User: The target is the TonB protein of Pseudomonas: MLAHLQKYKKYPPGAQRSGKEGMNRLRFVVDGEGNVLSYELEGRSGNADLDRATLEMIRKAQPLPKPPADLLKNGSVELVAPFVYNIDKRRR

The starting antibody Fv is: VH: QVQLQESGPGLVAPSQSLSITCTVSGFSLTSYPVNWVRQPPGKGLEWLGMIYSSGSTNYNSALKSRLSISKDNSKSQVFLKMNSLHTDDTARYYCARERQAIMDYWGQGTTVTVSS VL: DIVLTQSPASLSASVGETVTITCRASGNVGRGLAWYQQKQGKSPQLLVYYVKRLADGVPSRFSGSGSGTQYSLKINSLQPDDFGSYYCQHNNGPRTFGGGTKLEIK

Backbone model:
């Protein structure tokens, strides 16, 4: 699931150029077909562009990998995950 | 079984602070968020805010400057505090458990009257 | 912030009729929309969630539908026990309620 989401995570160019870093926490609910039923930031990064980037990521990443059926509660599962935005200065 | 019970002051003077306690049973506050919702007499439901399992909070933006939600996981209690009370804050106040972003169990509510 | 507008604000109907209540959002709420029923003098109760899923114990004469910004609750074969108020609510961030619809049974 998380590796799939990382493919859609995009560092906003303006935030990257400005050296803005942070972490936000995404709370989301997924059904047995990988559809996102609900999503929100439970924890914001302090930077609006980074927060929009994580929300755009979950919108674009649908459908998600199907959760194992035994993890579903009434046909869905709730997940909370951190998304970290770091600038790797050693690789520039 | 899942139960929520609100306990509040009943009558409060304007400009003072409101404190309401939601005592829960049948579930852990480390596993479920809790929401606060109010209903003025004869009017609709207004979401006030919530506390996540983690202890993070989310507030109605119109009321955020006056609200504080906290909890004590070991006592199974969630607390609502509202400052600078107005007669318009007269309402029935509910707490509700959240499961997968829906409010599946509600308390019976407690009435708070803000009057001189 | 997304605003939910319910219509009608109130409605009278006879037992056995079919009624439809609408909820219009100022922006796309996706699948994160629920309906609550509140009988007079009682706490609200979850009725429908994720647009169309019925809560446990809710009769199949209730149905939810919609997408994007427009959602509906339909009550087939209205019963006396259906009297009360109905609220839509979205849950993508703020848990905003609609203004409510009061259903009176003649």

Expert: All structures and binding changes discussed here are computed predictions, unconfirmed by measurement.

User: Round one changes HC tyrosine 52 to histidine and LC arginine 95 to tyrosine (HC and LC are the sequentially numbered heavy and light chains; unprefixed residues are the target's). The tyrosine lies against Arg27, Glu40 and Glu42, hydrogen-bonding to Glu40. The arginine salt-bridges Glu40 near Arg27. Does this improve predicted binding, or is it a liability?

Expert: It is a major predicted liability. No reliable pose emerges, perhaps because Glu40 loses two partners at once.

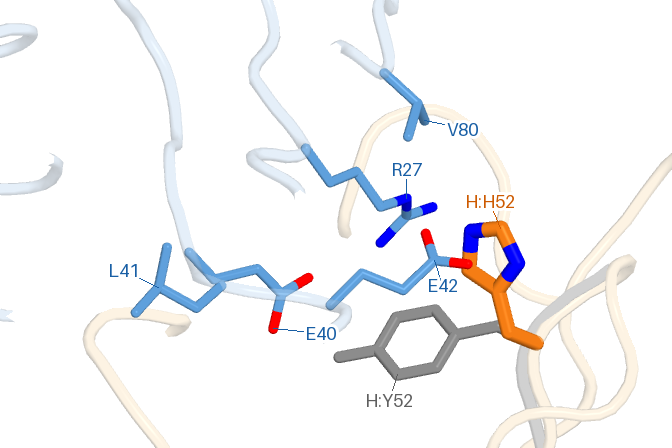
HC tyrosine 52 (gray) to histidine (orange), overlaid on the earlier pose, with target Arg27, Glu40 and Glu42 in blue. Only one of the repeated predictions is pictured each time, with dashes for its possible hydrogen bonds; the description keeps to bonds found in a majority of the models.

User: Is the target predicted to be bound less tightly after HC tyrosine 52 to leucine and LC glycine 32 to leucine? The glycine shares a backbone hydrogen bond with Leu37.

Expert: Yes, far less tightly in the prediction, with no dependable pose. Leucine cannot reproduce the tyrosine's hydrogen bond, though either replacement could be responsible.

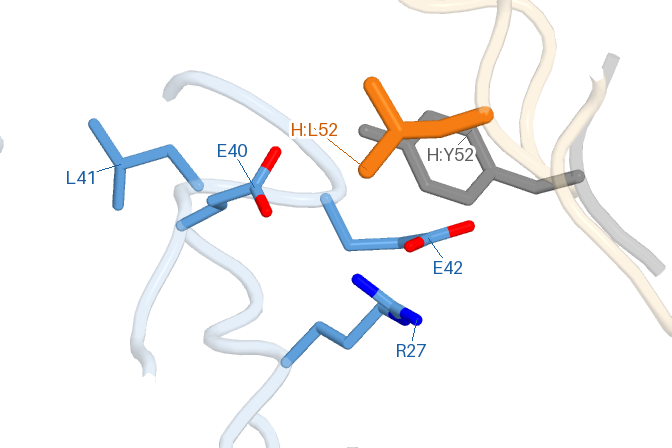
HC tyrosine 52 to leucine, beside Arg27, Glu40 and Glu42.

User: With LC glycine 32 to leucine and LC arginine 95 to glutamine, at the Leu37 and Glu40 contacts, is modelled binding tightened or loosened?

Expert: Greatly loosened, by the look of the prediction, and the pose is uncertain. Leucine may crowd the target's backbone, while neutral glutamine cannot form a salt bridge.

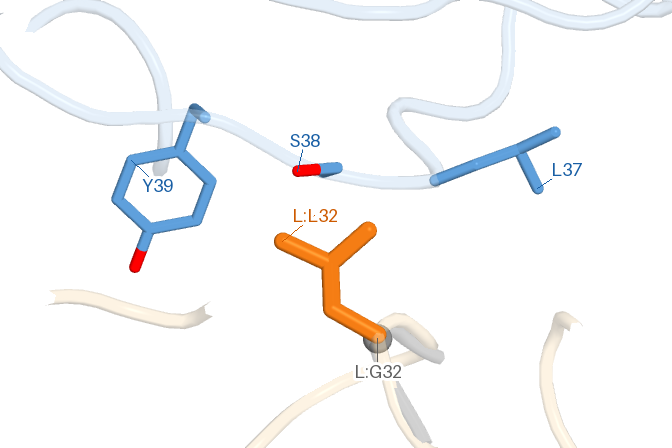
LC glycine 32 to leucine, overlaid on the earlier pose near Leu37, Ser38 and Tyr39.

User: HC Gln100 touches Val29 and hydrogen-bonds to Ser76 and Glu78; LC Arg31 rests on Asn35 and Leu37. Would HC glutamine 100 to lysine with LC arginine 31 to tyrosine hurt the computed grip?

Expert: No, the predicted grip improves greatly, making this the parent sequence. Lysine keeps Val29 and Ser76, reaches the Lys73 backbone and lies along Glu78, whose negative charge probably suits it. Tyrosine covers Asn35 and Leu37, although LC Gly32 loses its backbone bond. Neither replacement earns sole credit.

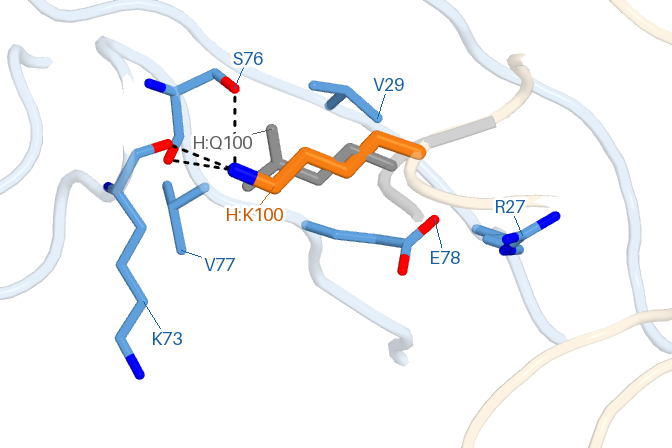
HC glutamine 100 to lysine, among Val29, Lys73, Ser76 and Glu78.

User: Suppose HC lysine 100 to glutamine comes with LC asparagine 91 to serine, where the backbone bonds to Ser38. What happens?

Expert: Predicted binding weakens. Glutamine misses Lys73 and serine only grazes the target, which apparently outweighs the restored LC Gly32 bond.

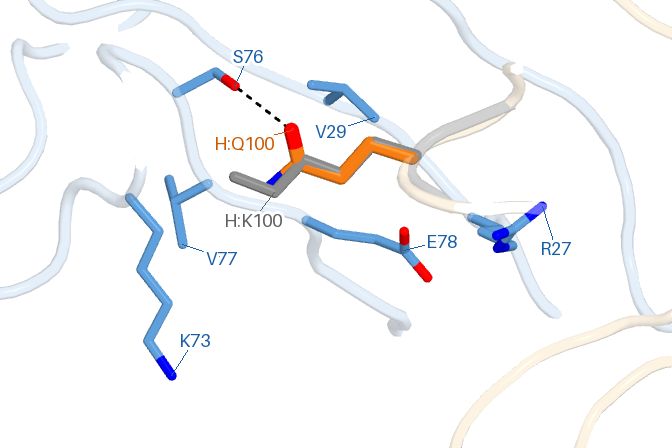
HC lysine 100 to glutamine, with Val29, Lys73, Ser76 and Glu78.

User: HC Ser54 hydrogen-bonds to Glu42, LC Tyr50 rests on Leu37, and LC Arg53 skims Asp31. Is predicted binding tighter or looser with HC serine 54 to threonine, LC tyrosine 50 to leucine and LC arginine 53 to leucine?

Expert: Much looser than the parent sequence, as modelled. Losing the aromatic ring over Leu37 may matter, but there is no trustworthy pose to explain it.

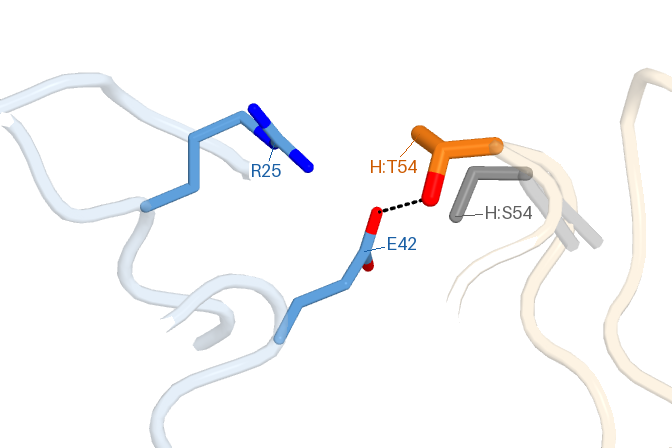
HC serine 54 to threonine, near Arg25 and Glu42.

User: Does HC lysine 100 to alanine, with LC arginine 53 to lysine, help or harm? The old lysine reaches Lys73, Ser76 and Glu78; the arginine makes only glancing contact.

Expert: It harms predicted binding badly. Alanine retains only Val29, and LC Lys53 finds no steady partner. The lost hydrogen bonds are the likeliest cost.

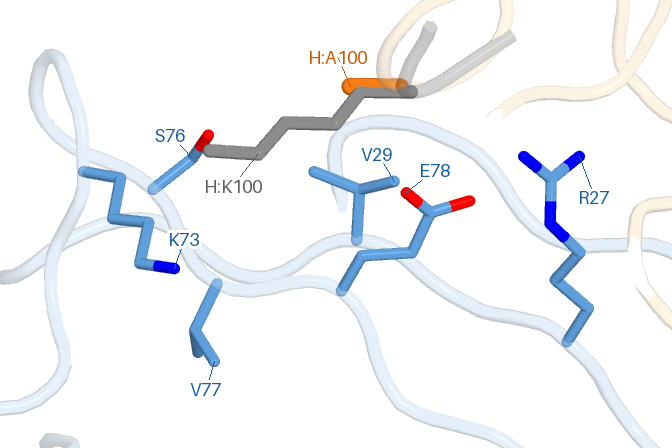
HC lysine 100 to alanine, facing Val29, Lys73, Ser76 and Glu78.

User: Will computed binding be less tight after HC tyrosine 52 to aspartate and HC lysine 100 to arginine, at the Glu40 and Glu78 contacts?

Expert: Yes, it is predicted to be far weaker, without a convincing pose. Arginine preserves the charge, but Glu40 and Glu42 plausibly repel aspartate.

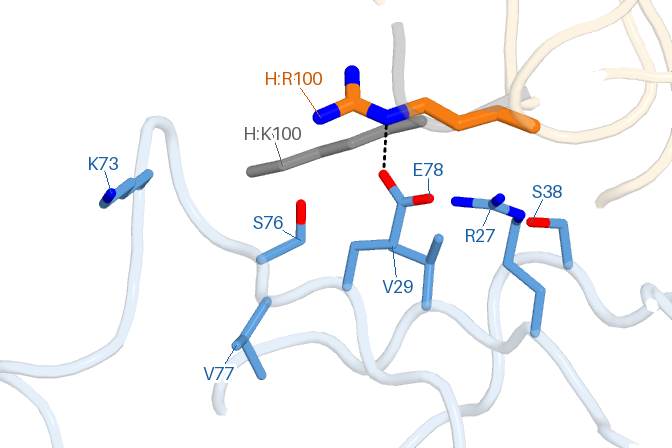
HC lysine 100 to arginine, near Val29, Ser76 and Glu78.

User: HC Glu98 salt-bridges Arg27 near Glu40, LC Tyr50 covers Leu37, and LC Gly93 brushes Tyr39 and Glu40. Do HC glutamate 98 to leucine, LC tyrosine 50 to tryptophan and LC glycine 93 to asparagine tighten or loosen predicted binding?

Expert: They loosen modelled binding sharply. Tryptophan adds Val29 and Ser76, but the antibody shifts, losing contacts with Glu42, Asn35 and Ser38. Added bulk may unseat it.

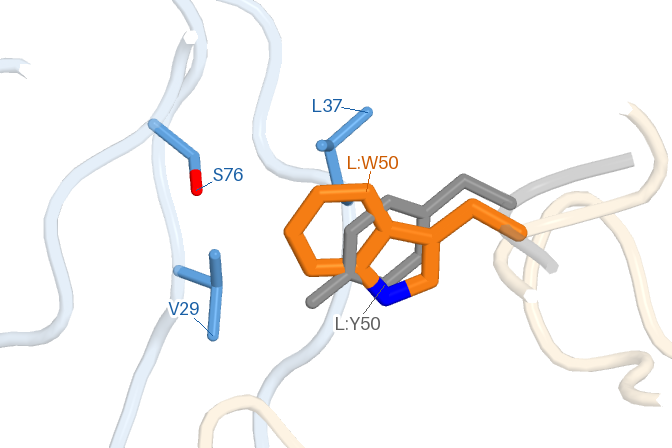
LC tyrosine 50 to tryptophan, with Val29, Leu37 and Ser76.

User: Would HC proline 33 to asparagine with LC glycine 32 to serine hurt the modelled grip? The old residues just graze Arg27 and Leu37, respectively.

Expert: No, predicted binding improves, and both join the parent sequence. Serine restores the Leu37 backbone bond and nestles against Ser38, suggesting a small side chain fits there. Asparagine still only grazes Arg27, and HC Glu98 loses its salt bridge. The two contributions remain unseparated.

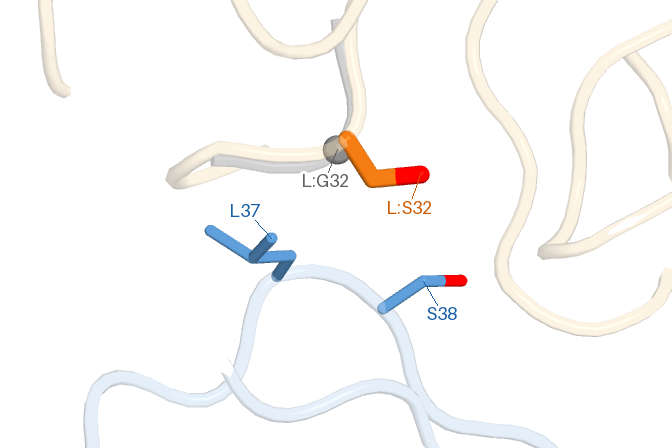
LC glycine 32 to serine, beside Leu37 and Ser38.

User: Suppose a round brings HC alanine 101 to serine and LC glycine 30 to glutamate. The alanine skims Ser38 and Glu78; the glycine has no steady contact. What happens?

Expert: Binding is expected to weaken. Serine hydrogen-bonds to Ser38 and glutamate to Tyr39, but LC Ser32 loses its Leu37 bond, possibly cancelling those gains.

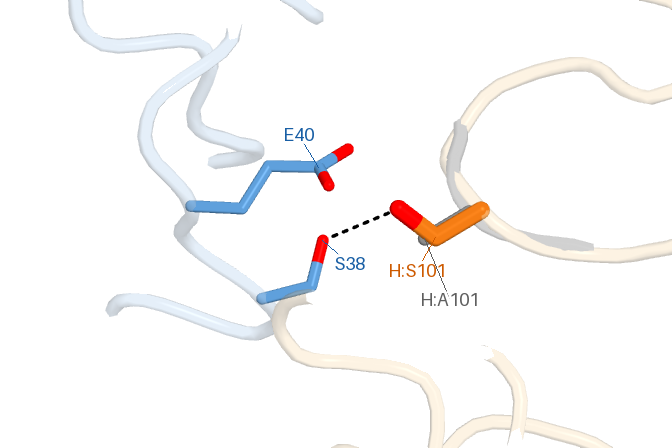
HC alanine 101 to serine, near Ser38 and Glu40.

User: Is computed binding tighter or looser when HC alanine 101 to serine instead accompanies HC glutamate 98 to aspartate? That glutamate sits near the like-charged Glu40.

Expert: Neither; predicted binding is about equal, so the parent sequence stays. Aspartate withdraws from Glu40 and serine bonds to Ser38. These favorable-looking contacts don't explain the lack of gain.

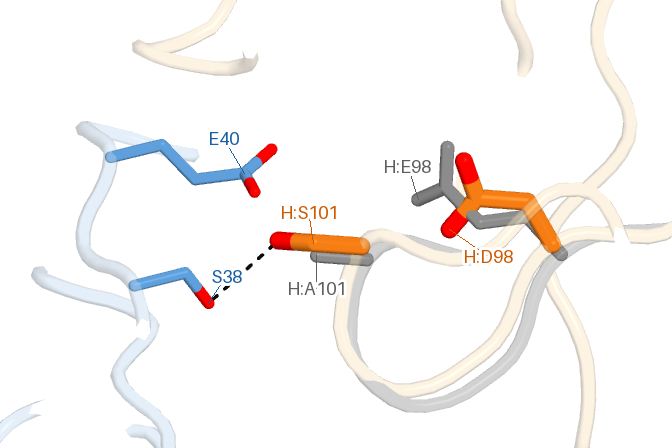
HC alanine 101 to serine and HC glutamate 98 to aspartate, with Ser38 and Glu40.

User: Are HC tyrosine 52 to alanine and HC serine 54 to threonine, over the Arg27, Glu40 and Glu42 patch, an improvement or a liability?

Expert: A severe predicted liability. Threonine keeps the Glu42 bond, whereas alanine scarcely reaches Arg27, so the missing ring and hydroxyl are the likelier cause.

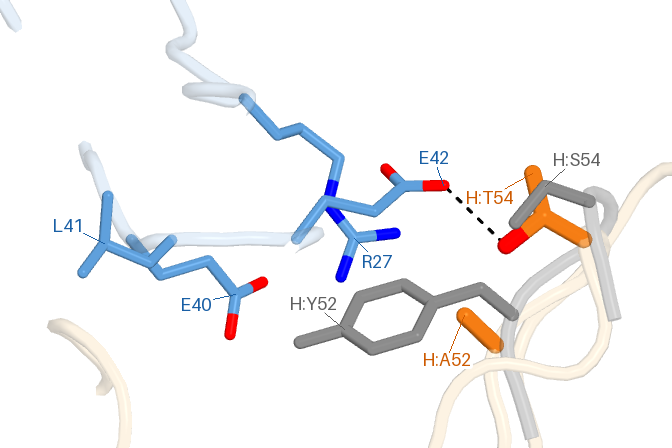
HC tyrosine 52 to alanine and HC serine 54 to threonine, facing Arg27, Glu40 and Glu42.

User: Is the target expected to be held less tightly after LC tyrosine 31 to threonine and LC serine 32 to aspartate? Together the old residues cover Asn35, Leu37 and Ser38.

Expert: Yes, far less tightly, as computed. The antibody docks differently, with threonine's backbone bonding to Glu56 and aspartate pairing with Arg59. These apparently cannot replace the hold around Leu37.

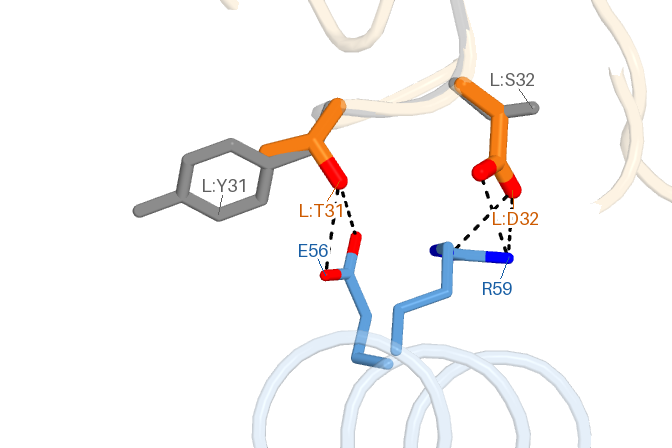
LC tyrosine 31 to threonine and LC serine 32 to aspartate, near Glu56 and Arg59, with the old binder overlaid on the new pose.

User: With LC tyrosine 50 to phenylalanine, on Leu37, and LC arginine 53 to methionine, near Asp31, is modelled binding tightened or loosened?

Expert: Loosened, the prediction suggests. Phenylalanine covers Val29 and Leu37, while methionine makes no lasting contact. The loss of either the hydroxyl or the positive charge could account for it.

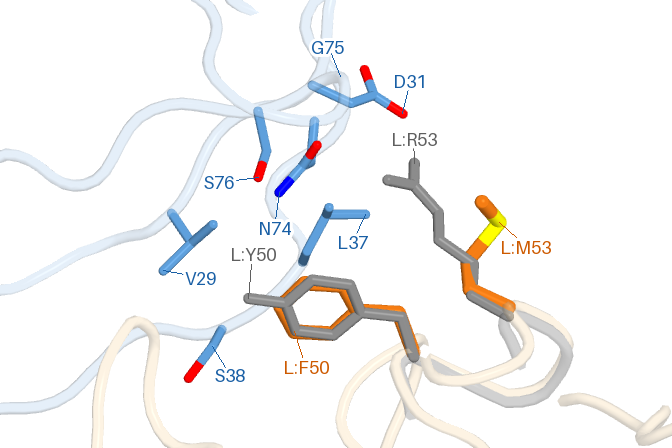
LC tyrosine 50 to phenylalanine and LC arginine 53 to methionine, with Val29, Asp31 and Leu37.

User: Would LC tyrosine 50 to arginine, again on Leu37, and LC glycine 93 to aspartate, where glycine brushes Glu40, hurt the computed grip?

Expert: Yes, predicted binding weakens greatly, with no clear pose. A charge against hydrophobic Leu37 and an acid beside Glu40 are both plausible mismatches.

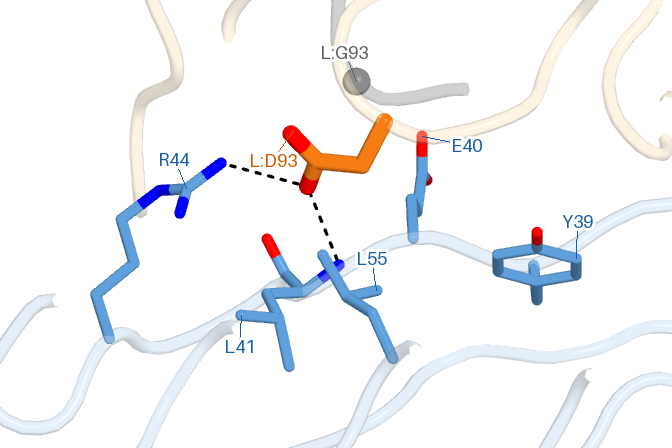
LC glycine 93 to aspartate, near Tyr39, Glu40 and Arg44.

User: HC Glu98 neighbors Glu40, LC Gly30 lacks a partner, and LC Asn91 now skims Ser38, Tyr39 and Glu40. Is predicted binding tighter or looser with HC glutamate 98 to aspartate, LC glycine 30 to glutamate and LC asparagine 91 to serine?

Expert: It is predicted to be tighter, and this becomes the parent sequence. Glutamate hydrogen-bonds to Tyr39, the shorter aspartate probably eases repulsion from Glu40, and serine grazes Ser38. HC Ser53 gains a bond to Arg27, and HC Lys100 adds Val77. Each replacement appears earlier in a variant with no predicted gain, so context seems to matter.

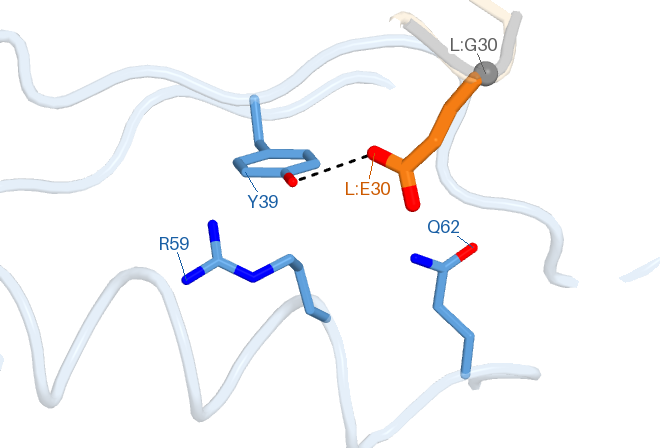
LC glycine 30 to glutamate, with Tyr39, Arg59 and Gln62.

User: Suppose LC asparagine 92 to aspartate and LC arginine 95 to lysine are introduced. The asparagine lightly touches Tyr39 and Glu40; the arginine salt-bridges Glu40. What happens?

Expert: Predicted binding falls steeply. Lysine keeps the bridge and aspartate bonds to the Tyr39 backbone, but the pose shifts. The contacts just gained with Arg27, Val77 and Tyr39 disappear, which probably explains the drop.

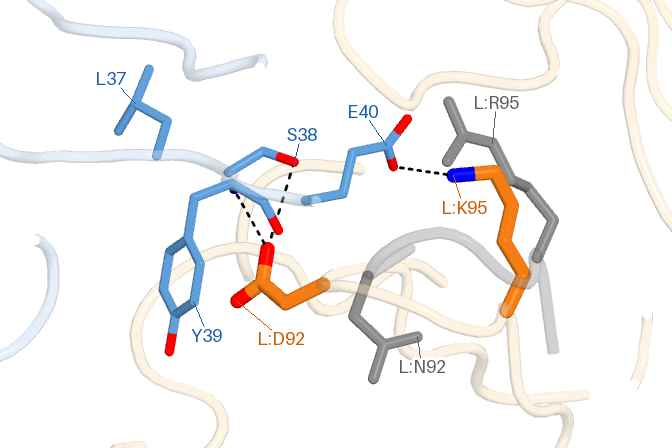
LC asparagine 92 to aspartate and LC arginine 95 to lysine, beside Tyr39 and Glu40.

User: Which design is best overall?

Expert: The design from round seventeen, predicted to bind far better than the start, is: VH: QVQLQESGPGLVAPSQSLSITCTVSGFSLTSYNVNWVRQPPGKGLEWLGMIYSSGSTNYNSALKSRLSISKDNSKSQVFLKMNSLHTDDTARYYCARDRKAIMDYWGQGTTVTVSS VL: DIVLTQSPASLSASVGETVTITCRASGNVEYSLAWYQQKQGKSPQLLVYYVKRLADGVPSRFSGSGSGTQYSLKINSLQPDDFGSYYCQHSNGPRTFGGGTKLEIK

It carries HC Asn33, HC Asp98, HC Lys100, LC Glu30, LC Tyr31, LC Ser32 and LC Ser91, and its interface is modelled with confidence.

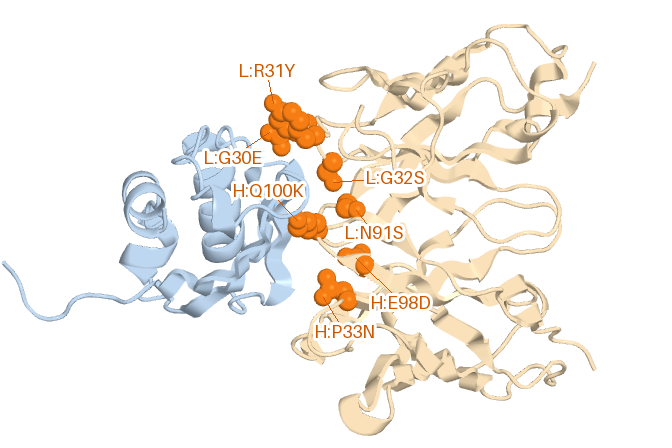
The final complex, with the target pale blue, the binder pale orange and side chains differing from the start as orange spheres.

User: What does this target want from a binder?

Expert: The predictions favor tyrosine at HC 52, lying across Arg27, Glu40 and Glu42, with nearby serines bonding to Arg25, Arg27 and Glu42. At HC 100 they favor a long, positive lysine that lies along Glu78 and reaches the Lys73 and Ser76 backbones.

Around Leu37 they prefer tyrosines at LC 31 and LC 50, and a small serine at LC 32 for backbone pairing. LC Glu30 bonds to Tyr39, while LC Arg53 and LC Arg95 balance Asp31 and Glu40.

They disfavor removing those rings, shortening HC Lys100, putting bulk or negative charge at LC 32, and adding acids near Glu40. Because every round combines replacements, these preferences are inferences, and a new contact seems to help little if it displaces existing ones.